User: The target is a helix-turn-helix type 11 domain-containing protein from Bacteroidaceae.

Target sequence: MTTLSVISYIERINRVYRLIRMERTGSLDELASLLRVSRRTINNYLEELRLMGAEIRFSRRRNTYYFGNNFVLHATVEARIDADVLDKPHEKEDDIYNYNKH

Starting minibinder: SKLTPEERERRQRQKKAIIDAILRAFPGLTPEDAEKTLRNMTRRERKEFKKEFKKLDKEFKEELKKAGVSKKEAKEEREESKAFYQFVLDYGEQ

The predicted pose of the binder on its target:
């Protein structure tokens, strides 16, 4: 139960990161509506990204948040490349779920 | 998948920042508990995570569609989301 809550929390931060990177967030209210969370929750996610090193700005003209620095959740890029190379022939959409650690 | 020393150090700082974010959101956890939560998922927890991830991925697909993201761009972002989850899970296996 706690494990799933932690993972879901991290995934929600990752969603906000990706929407900002794509510059498809809308305003604060629109992003909150899109993700079906409160404005306070969105602001918490933005603050967590800032603590990770992101500079987050808002463009009134484009109606979106965007990164003002070269911020990347770096591990995602490397892991994506490895997953594409190693897993496609024999481990499809289940690859993330099928750790055989225990 | 070759990282410069600077990129590797940045990844380590990001891993620590993720733990710190968890501790702020779940103040009853110690740093060791947060790491163990990521590191020591049981087979049951992994199966439940797989089920939850499929639900979250479906929600993300709909969110991307509502945000006006093209099918090609959405496919790339969902692959990156898979890689991010794999990165999080791999944190505990190192």
């Amino acid at each position: 139960m706690t494990t799933l809550s932690v993972i879901s929390y991290i995934e929600r931060i990752n969603r906000v990161y990706r929407l900002i990177r794509m510059e498809r967030t809308g305003s604060l209210d629109e992003l909150a509506s899109l993700l079906r969370v409160s404005r306070r929750t969105i602001n918490n996610y933005l603050e967590e990204l800032r603590l990770m090193g992101a500079e987050i700005r808002f463009s009134r003209r484009r109606n979106t948040y965007y990164f003002g620095n070269n911020f990347v959740l770096h591990a995602t890029v490397e892991a994506r490349i490895d997953a594409d190379v190693l897993d496609k022939p024999h481990e499809k959409e289940d690859d993330i779920y099928n750790y055989n650690k225990h | 998948s070759k990282l410069t020393p600077e990129e590797r150090e940045r990844r380590q700082r990001q891993k620590k920042a993720i733990i710190d974010a968890i501790l702020r959101a779940f103040p009853g956890l110690t740093p060791e508990d947060a790491e163990k939560t990521l590191r020591n998922m049981t087979r049951r927890e992994r199966k439940e995570f797989k089920k939850e991830f499929k639900k979250l991925d479906k929600e993300f697909k709909e969110e991307l569609k509502k945000a006006g993201v093209s099918k090609k761009e959405a496919k790339e972002e969902r692959e990156e989301s898979k890689a991010f989850y794999q990165f999080v899970l791999d944190y505990g296996e190192q």

Advisor: Every structure and every verdict on binding here comes from computation, not from measurement.

User: The first candidate is E45A+E73L. Binder Glu45 hydrogen-bonds to target Thr3, while binder Glu73 touches target Met22 and forms a salt bridge with Arg24.

Advisor: It comes out behind in the prediction, with no reliable binding arrangement. Neither alanine nor leucine can keep those polar links, a plausible cause, though their separate effects are unknown. The starting design remains the parent for further substitutions.

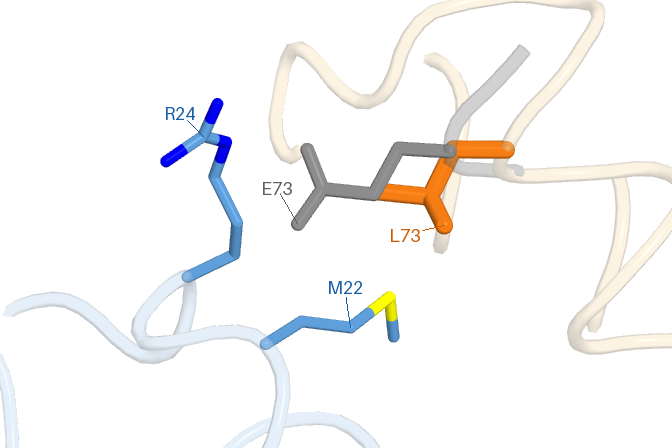
E73L beside target Met22 and Arg24, with the old side chain gray, the new one orange and target residues blue. Throughout, dashed lines are the polar contacts of just the one model drawn; the text counts only contacts that most of the models share.

User: What about Y85H? Binder Tyr85 lies against target Glu11.

Advisor: The modelled interaction is essentially unchanged. His85 keeps the contact and adds a hydrogen bond to Glu11 as the binder shifts. Either polar ring seems acceptable here, and Tyr85 stays.

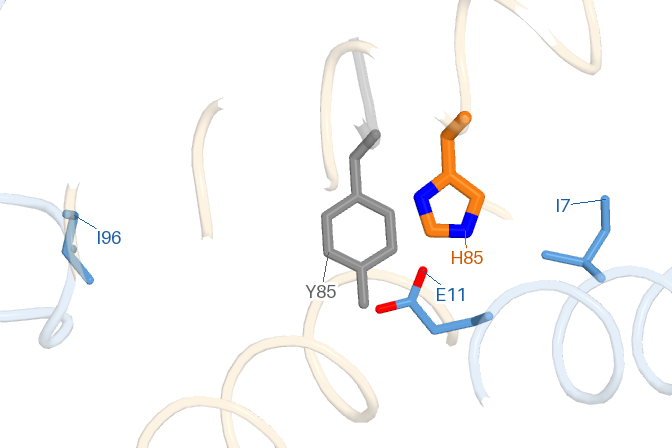
Y85H with target Ile7, Glu11 and Ile96.

User: Q14N shortens binder Gln14, which hydrogen-bonds to the backbone of target Val72 and touches Leu73.

Advisor: This is expected to be a weaker binder. Asn14 bonds to the backbone of Leu73 instead, and the binder moves. The shorter amide may be unable to reach its old partner, so the parent stands.

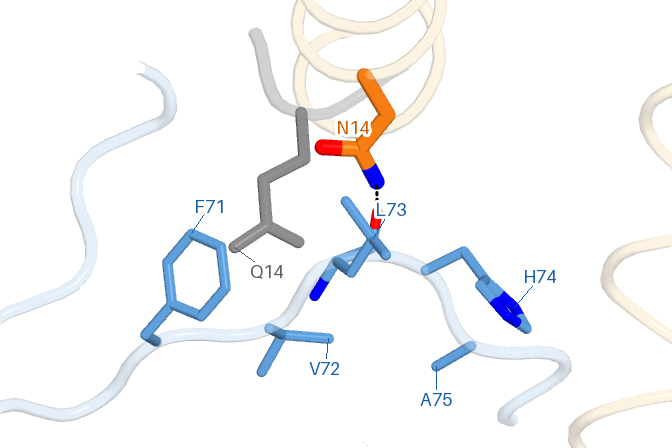
Q14N along the target stretch from Phe71 to Ala75.

User: And S1G+E7Q? Neither binder Ser1 nor Glu7 has a lasting target contact.

Advisor: It performs on a par with the parent in silico and is not kept. Both positions remain unengaged. A shift brings binder Gln14 against target His74 and binder Phe84 against target Glu11, without evident benefit.

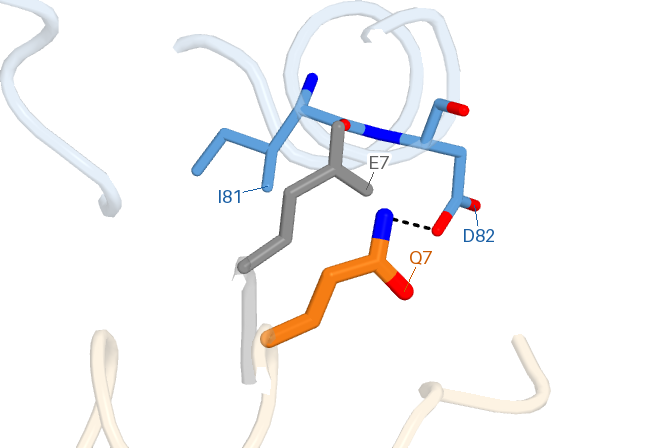
E7Q with target Ile81 and Asp82.

User: Next is I22R+G92W. Binder Ile22 rests on target Val6 and Ile10, while binder Gly92 has no regular partner.

Advisor: The candidate falls far behind in the prediction and is dropped. No dependable complex emerges. Putting a charged arginine against a hydrophobic patch could be costly, but the bulky tryptophan may also contribute.

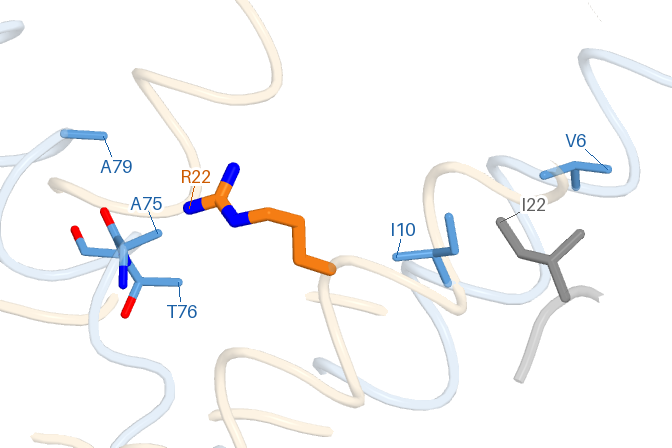
I22R near target Val6, Ile10 and Ala75.

User: How does V69Q fare? Val69, in a binder loop, contacts target Met22 and Arg24.

Advisor: Predicted binding stays about level, so the parent holds. Gln69 only grazes those residues. As the binder shifts, it gains contacts with target Leu19 and Val72 and loses some with Leu34 and Leu35, changes that may offset one another.

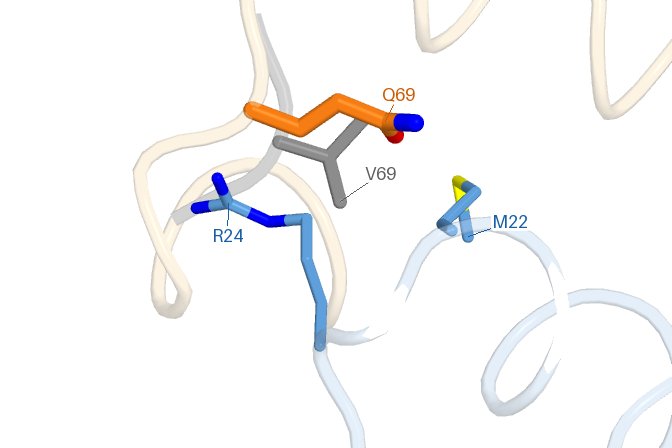
V69Q beside target Met22 and Arg24.

User: Consider A67D+E80R. Binder Ala67 brushes target Leu19, Arg24 and Leu34, and binder Glu80 forms salt bridges with target Arg18 and Arg21.

Advisor: It underperforms in silico and is set aside, with its placement on the target uncertain. Arg80 would face two like charges, and Asp67 would put a charge near leucines. Either could be responsible.

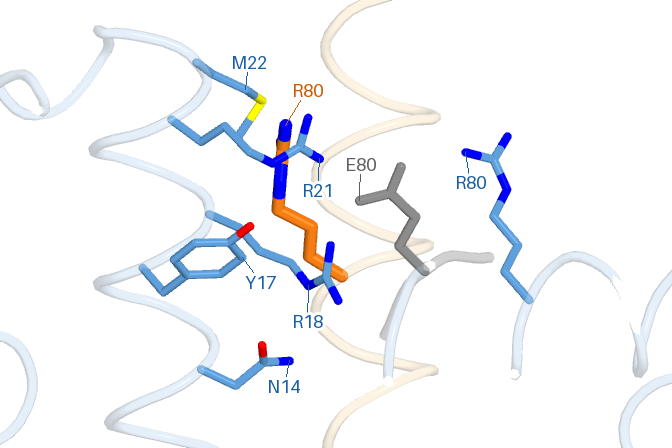
E80R with target residues including Arg18, Arg21 and Met22.

User: What does E80D do to that same binder glutamate and its two arginine partners?

Advisor: The prediction shows no real difference, and Glu80 stays. Asp80 retains both salt bridges, though a backbone hydrogen bond to target Arg18 disappears. Negative charge seems to matter more here than length.

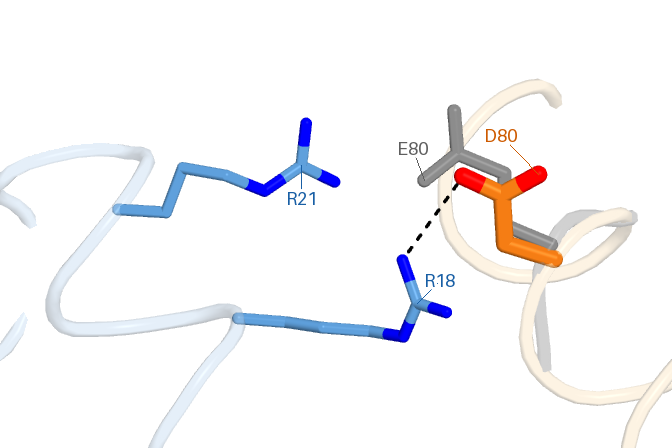
E80D facing target Arg18 and Arg21.

User: A21G trims binder Ala21, which only skims target Tyr9, Glu48 and Met52.

Advisor: It is expected to bind about as well as the parent, which is retained. The binder shifts, leaving Gly21 in faint contact with target Glu78. The methyl group apparently contributes little in this design.

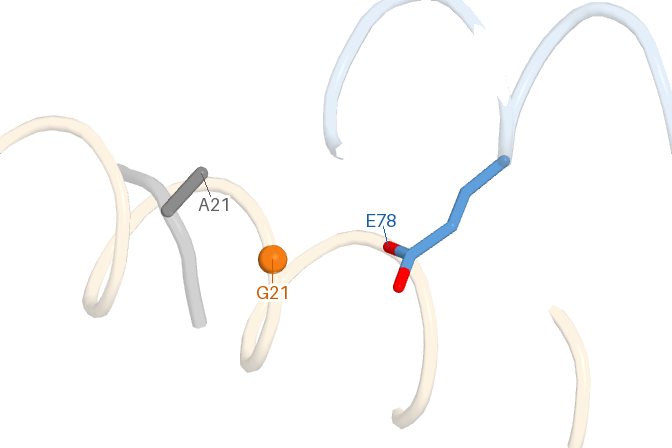
A21G with target Glu78.

User: What about R46H+F60Y? Binder Arg46 has no consistent partner, and binder Phe60 lies against target Arg15 and Arg18.

Advisor: This candidate comes out ahead in the prediction and becomes the parent. Tyr60 keeps both contacts and adds a hydrogen bond to Arg18, while His46 stays unengaged. The binder also resettles, bringing its Ala21 onto target Ile10 and its Phe53 onto target Ile7. A hydroxyl suits an arginine-rich surface, but neither substitution is tested alone, so the credit belongs to the pair.

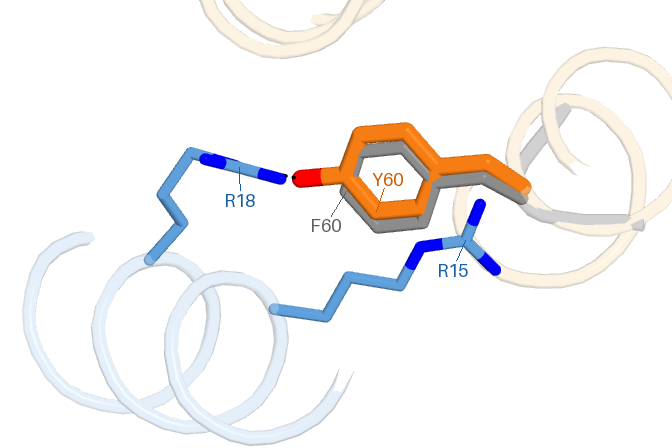
F60Y beside target Arg15 and Arg18.

User: V69W enlarges the binder valine that sits against target Met22 and Arg24.

Advisor: The modelled interaction gets stronger, making this the new parent. Trp69 holds both contacts and reaches target Leu19, so its broad ring probably covers more hydrophobic surface. The accompanying shift may help too: binder Glu59 and Glu62 gain salt bridges with target Arg36, although binder Glu63 loses its bridge to target Arg15.

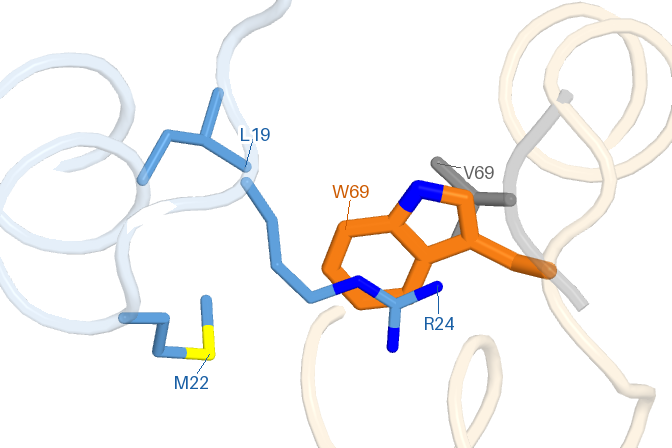
V69W with target Leu19, Met22 and Arg24.

User: And E52W? Binder Glu52 leans on target Leu4.

Advisor: It underperforms the parent in silico and is discarded. Trp52 touches both Leu4 and Ser8 on the target, but binder Ala21 leaves target Ile10 and binder Phe26 leaves target Met1. The bulk may displace the binder, at a cost that new contacts at its Gln14 do not repay.

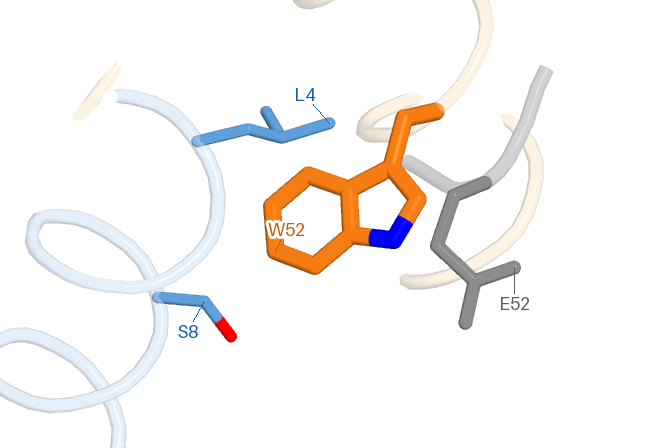
E52W against target Leu4 and Ser8.

User: Next is R10H+E48S. Binder Arg10 has no persistent target contact, and binder Glu48 just brushes target Leu4.

Advisor: The two designs come out roughly even in the prediction, and the parent stays. Neither new residue engages the target steadily, which fits with both being peripheral.

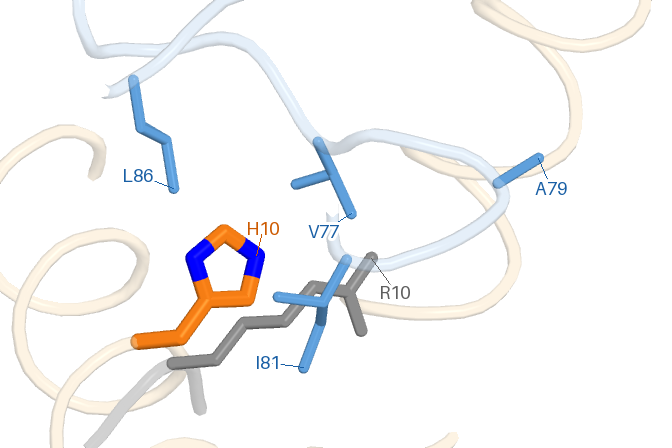
R10H with target Val77, Ala79, Ile81 and Leu86.

User: R10E reverses the charge of that same unpartnered binder arginine. What happens?

Advisor: A weaker binder is predicted, so Arg10 remains. Glu10 has no steady partner either, yet the binder shifts and loses its contacts with target Ile10 and Met1, as it does with E52W. Direct contacts at this position do not explain the result.

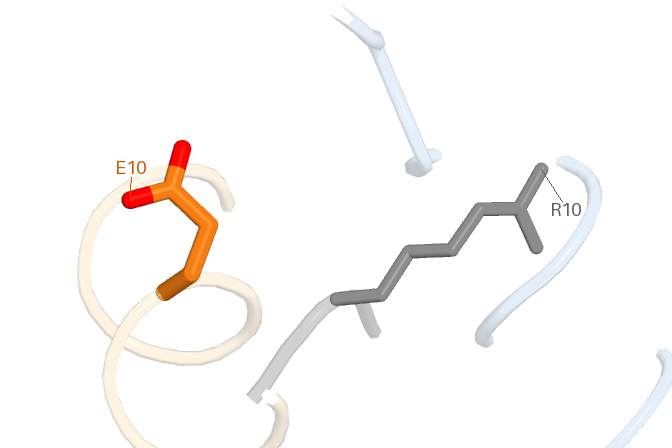
R10E, with no target residue near enough to be drawn.

User: How about A17I+S81G? Binder Ala17 touches target Ala75, and binder Ser81 hydrogen-bonds to target Glu11 and Arg18.

Advisor: The modelled interaction holds about steady, and the pair is not adopted. Ile17 still meets Ala75, while Gly81 gives up both hydrogen bonds. Those bonds may be dispensable, or the larger isoleucine may compensate.

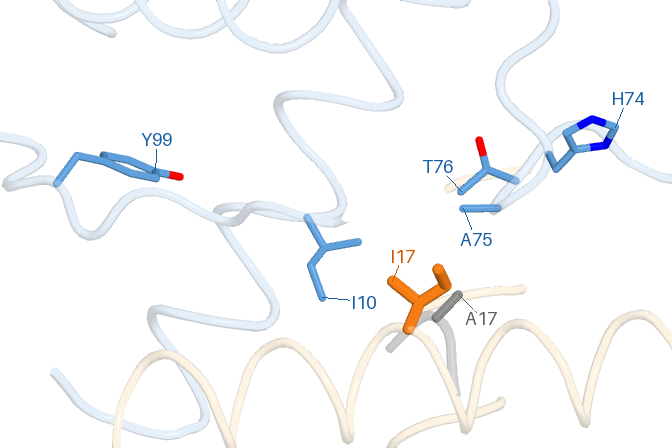
A17I with target residues including Ile10, His74 and Ala75.

User: Then there is W69V+F84W. Binder Trp69 covers target Leu19, Met22 and Arg24, and binder Phe84 sits on target Ile7, Ile10 and Glu11.

Advisor: The modelled interaction gets much weaker, and the parent is kept. The binder adopts a different arrangement, with Val69 missing Leu19 and Trp84 lacking any stable contact. Reverting to valine alone would restore the previous parent, a smaller step back, so Trp84 probably adds to the loss, perhaps by being too large for the site.

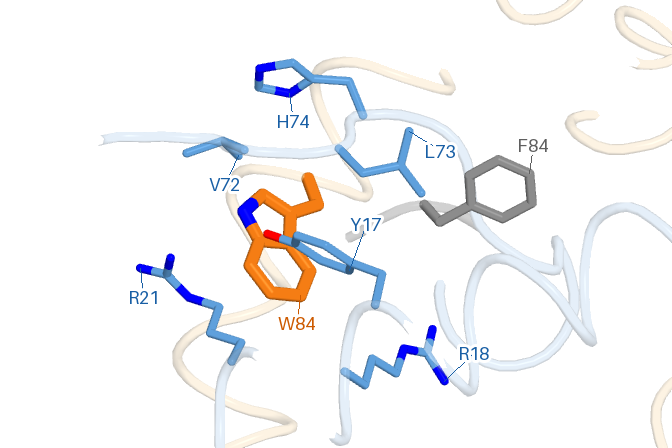
F84W with target residues including Tyr17, Arg18 and Arg21.

User: What about K15G+M41D? Binder Lys15 makes no lasting target contact, and binder Met41 touches target Thr3.

Advisor: It outperforms the parent in silico and takes its place. Asp41 keeps the contact and adds a hydrogen bond to Thr3, while Gly15 stays unengaged. A carboxylate is a good partner for a threonine hydroxyl, which may explain the gain, but the two substitutions are not separated.

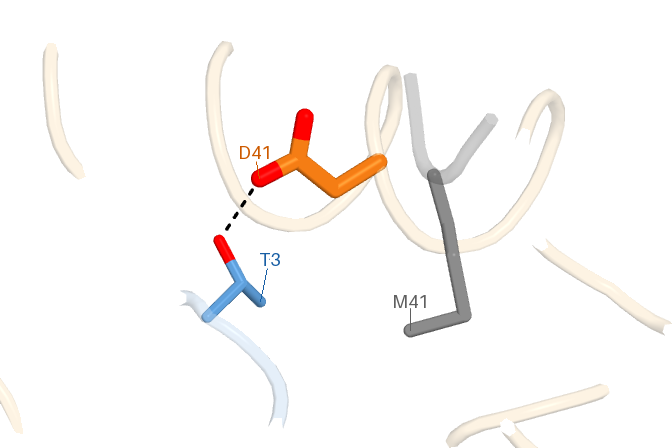
M41D beside target Thr3.

User: And A25L? In this parent, binder Ala25 has no regular target partner.

Advisor: Expected binding is much the same, so it is not carried forward. Leu25 reaches target Val6 as the binder shifts, but the extra hydrophobic contact brings no clear advantage.

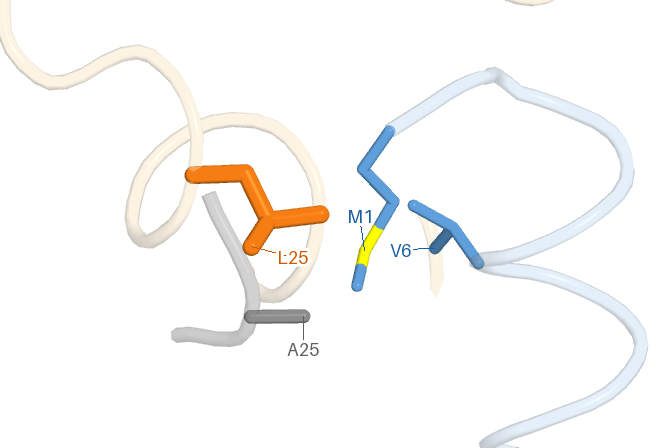
A25L with target Met1 and Val6.

User: Which design is best overall?

Advisor: The one carrying K15G+M41D+R46H+F60Y+V69W. It comes out far ahead of the starting design in the prediction, and its interface is modelled with confidence.

Final sequence: SKLTPEERERRQRQGKAIIDAILRAFPGLTPEDAEKTLRNDTRREHKEFKKEFKKLDKEYKEELKKAGWSKKEAKEEREESKAFYQFVLDYGEQ

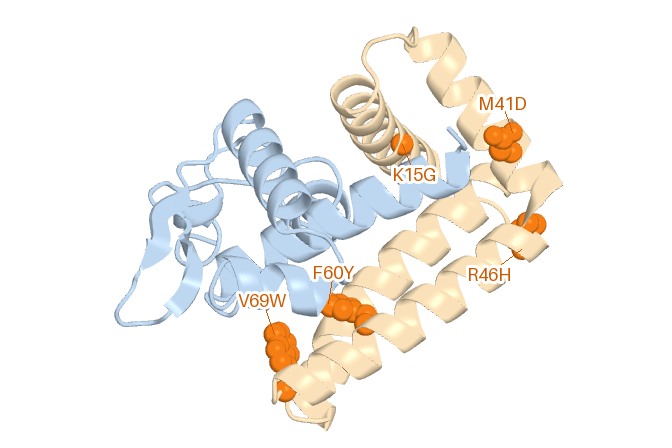
The whole final complex, with the target pale blue, the binder pale orange and side chains that differ from the start as orange spheres.

User: What does this target want from a binder?

Advisor: The predictions favor hydrophobic cover for target Leu4, Val6, Ile7 and Ile10, supplied by binder Ala21, Phe26, Phe49, Phe53, Phe84 and Val88. They also favor a large aromatic at binder position 69, against target Leu19, Met22 and Arg24, the only gain traced to a single substitution.

Acidic binder residues meet the target's arginines: Glu59, Glu62 and Glu63 at Arg36, Glu73 at Arg24, and Glu77 and Glu80 at Arg18. Binder Ser81 and Tyr85 add hydrogen bonds around target Glu11 and Arg15. Binder Asp41, bonded to target Thr3, and Tyr60, which ends up against target Arg15, Leu34 and Leu35, each belong to a favored pair.

On the binder, the predictions argue against Trp52, Glu10 and, at least in the starting design, Asn14. Arg22, Arg80, Trp84 and removing the acids at 45 and 73 also look risky, though each appears only in a paired substitution. An added contact is no guarantee of a predicted gain, because the rest of the interface can shift in response.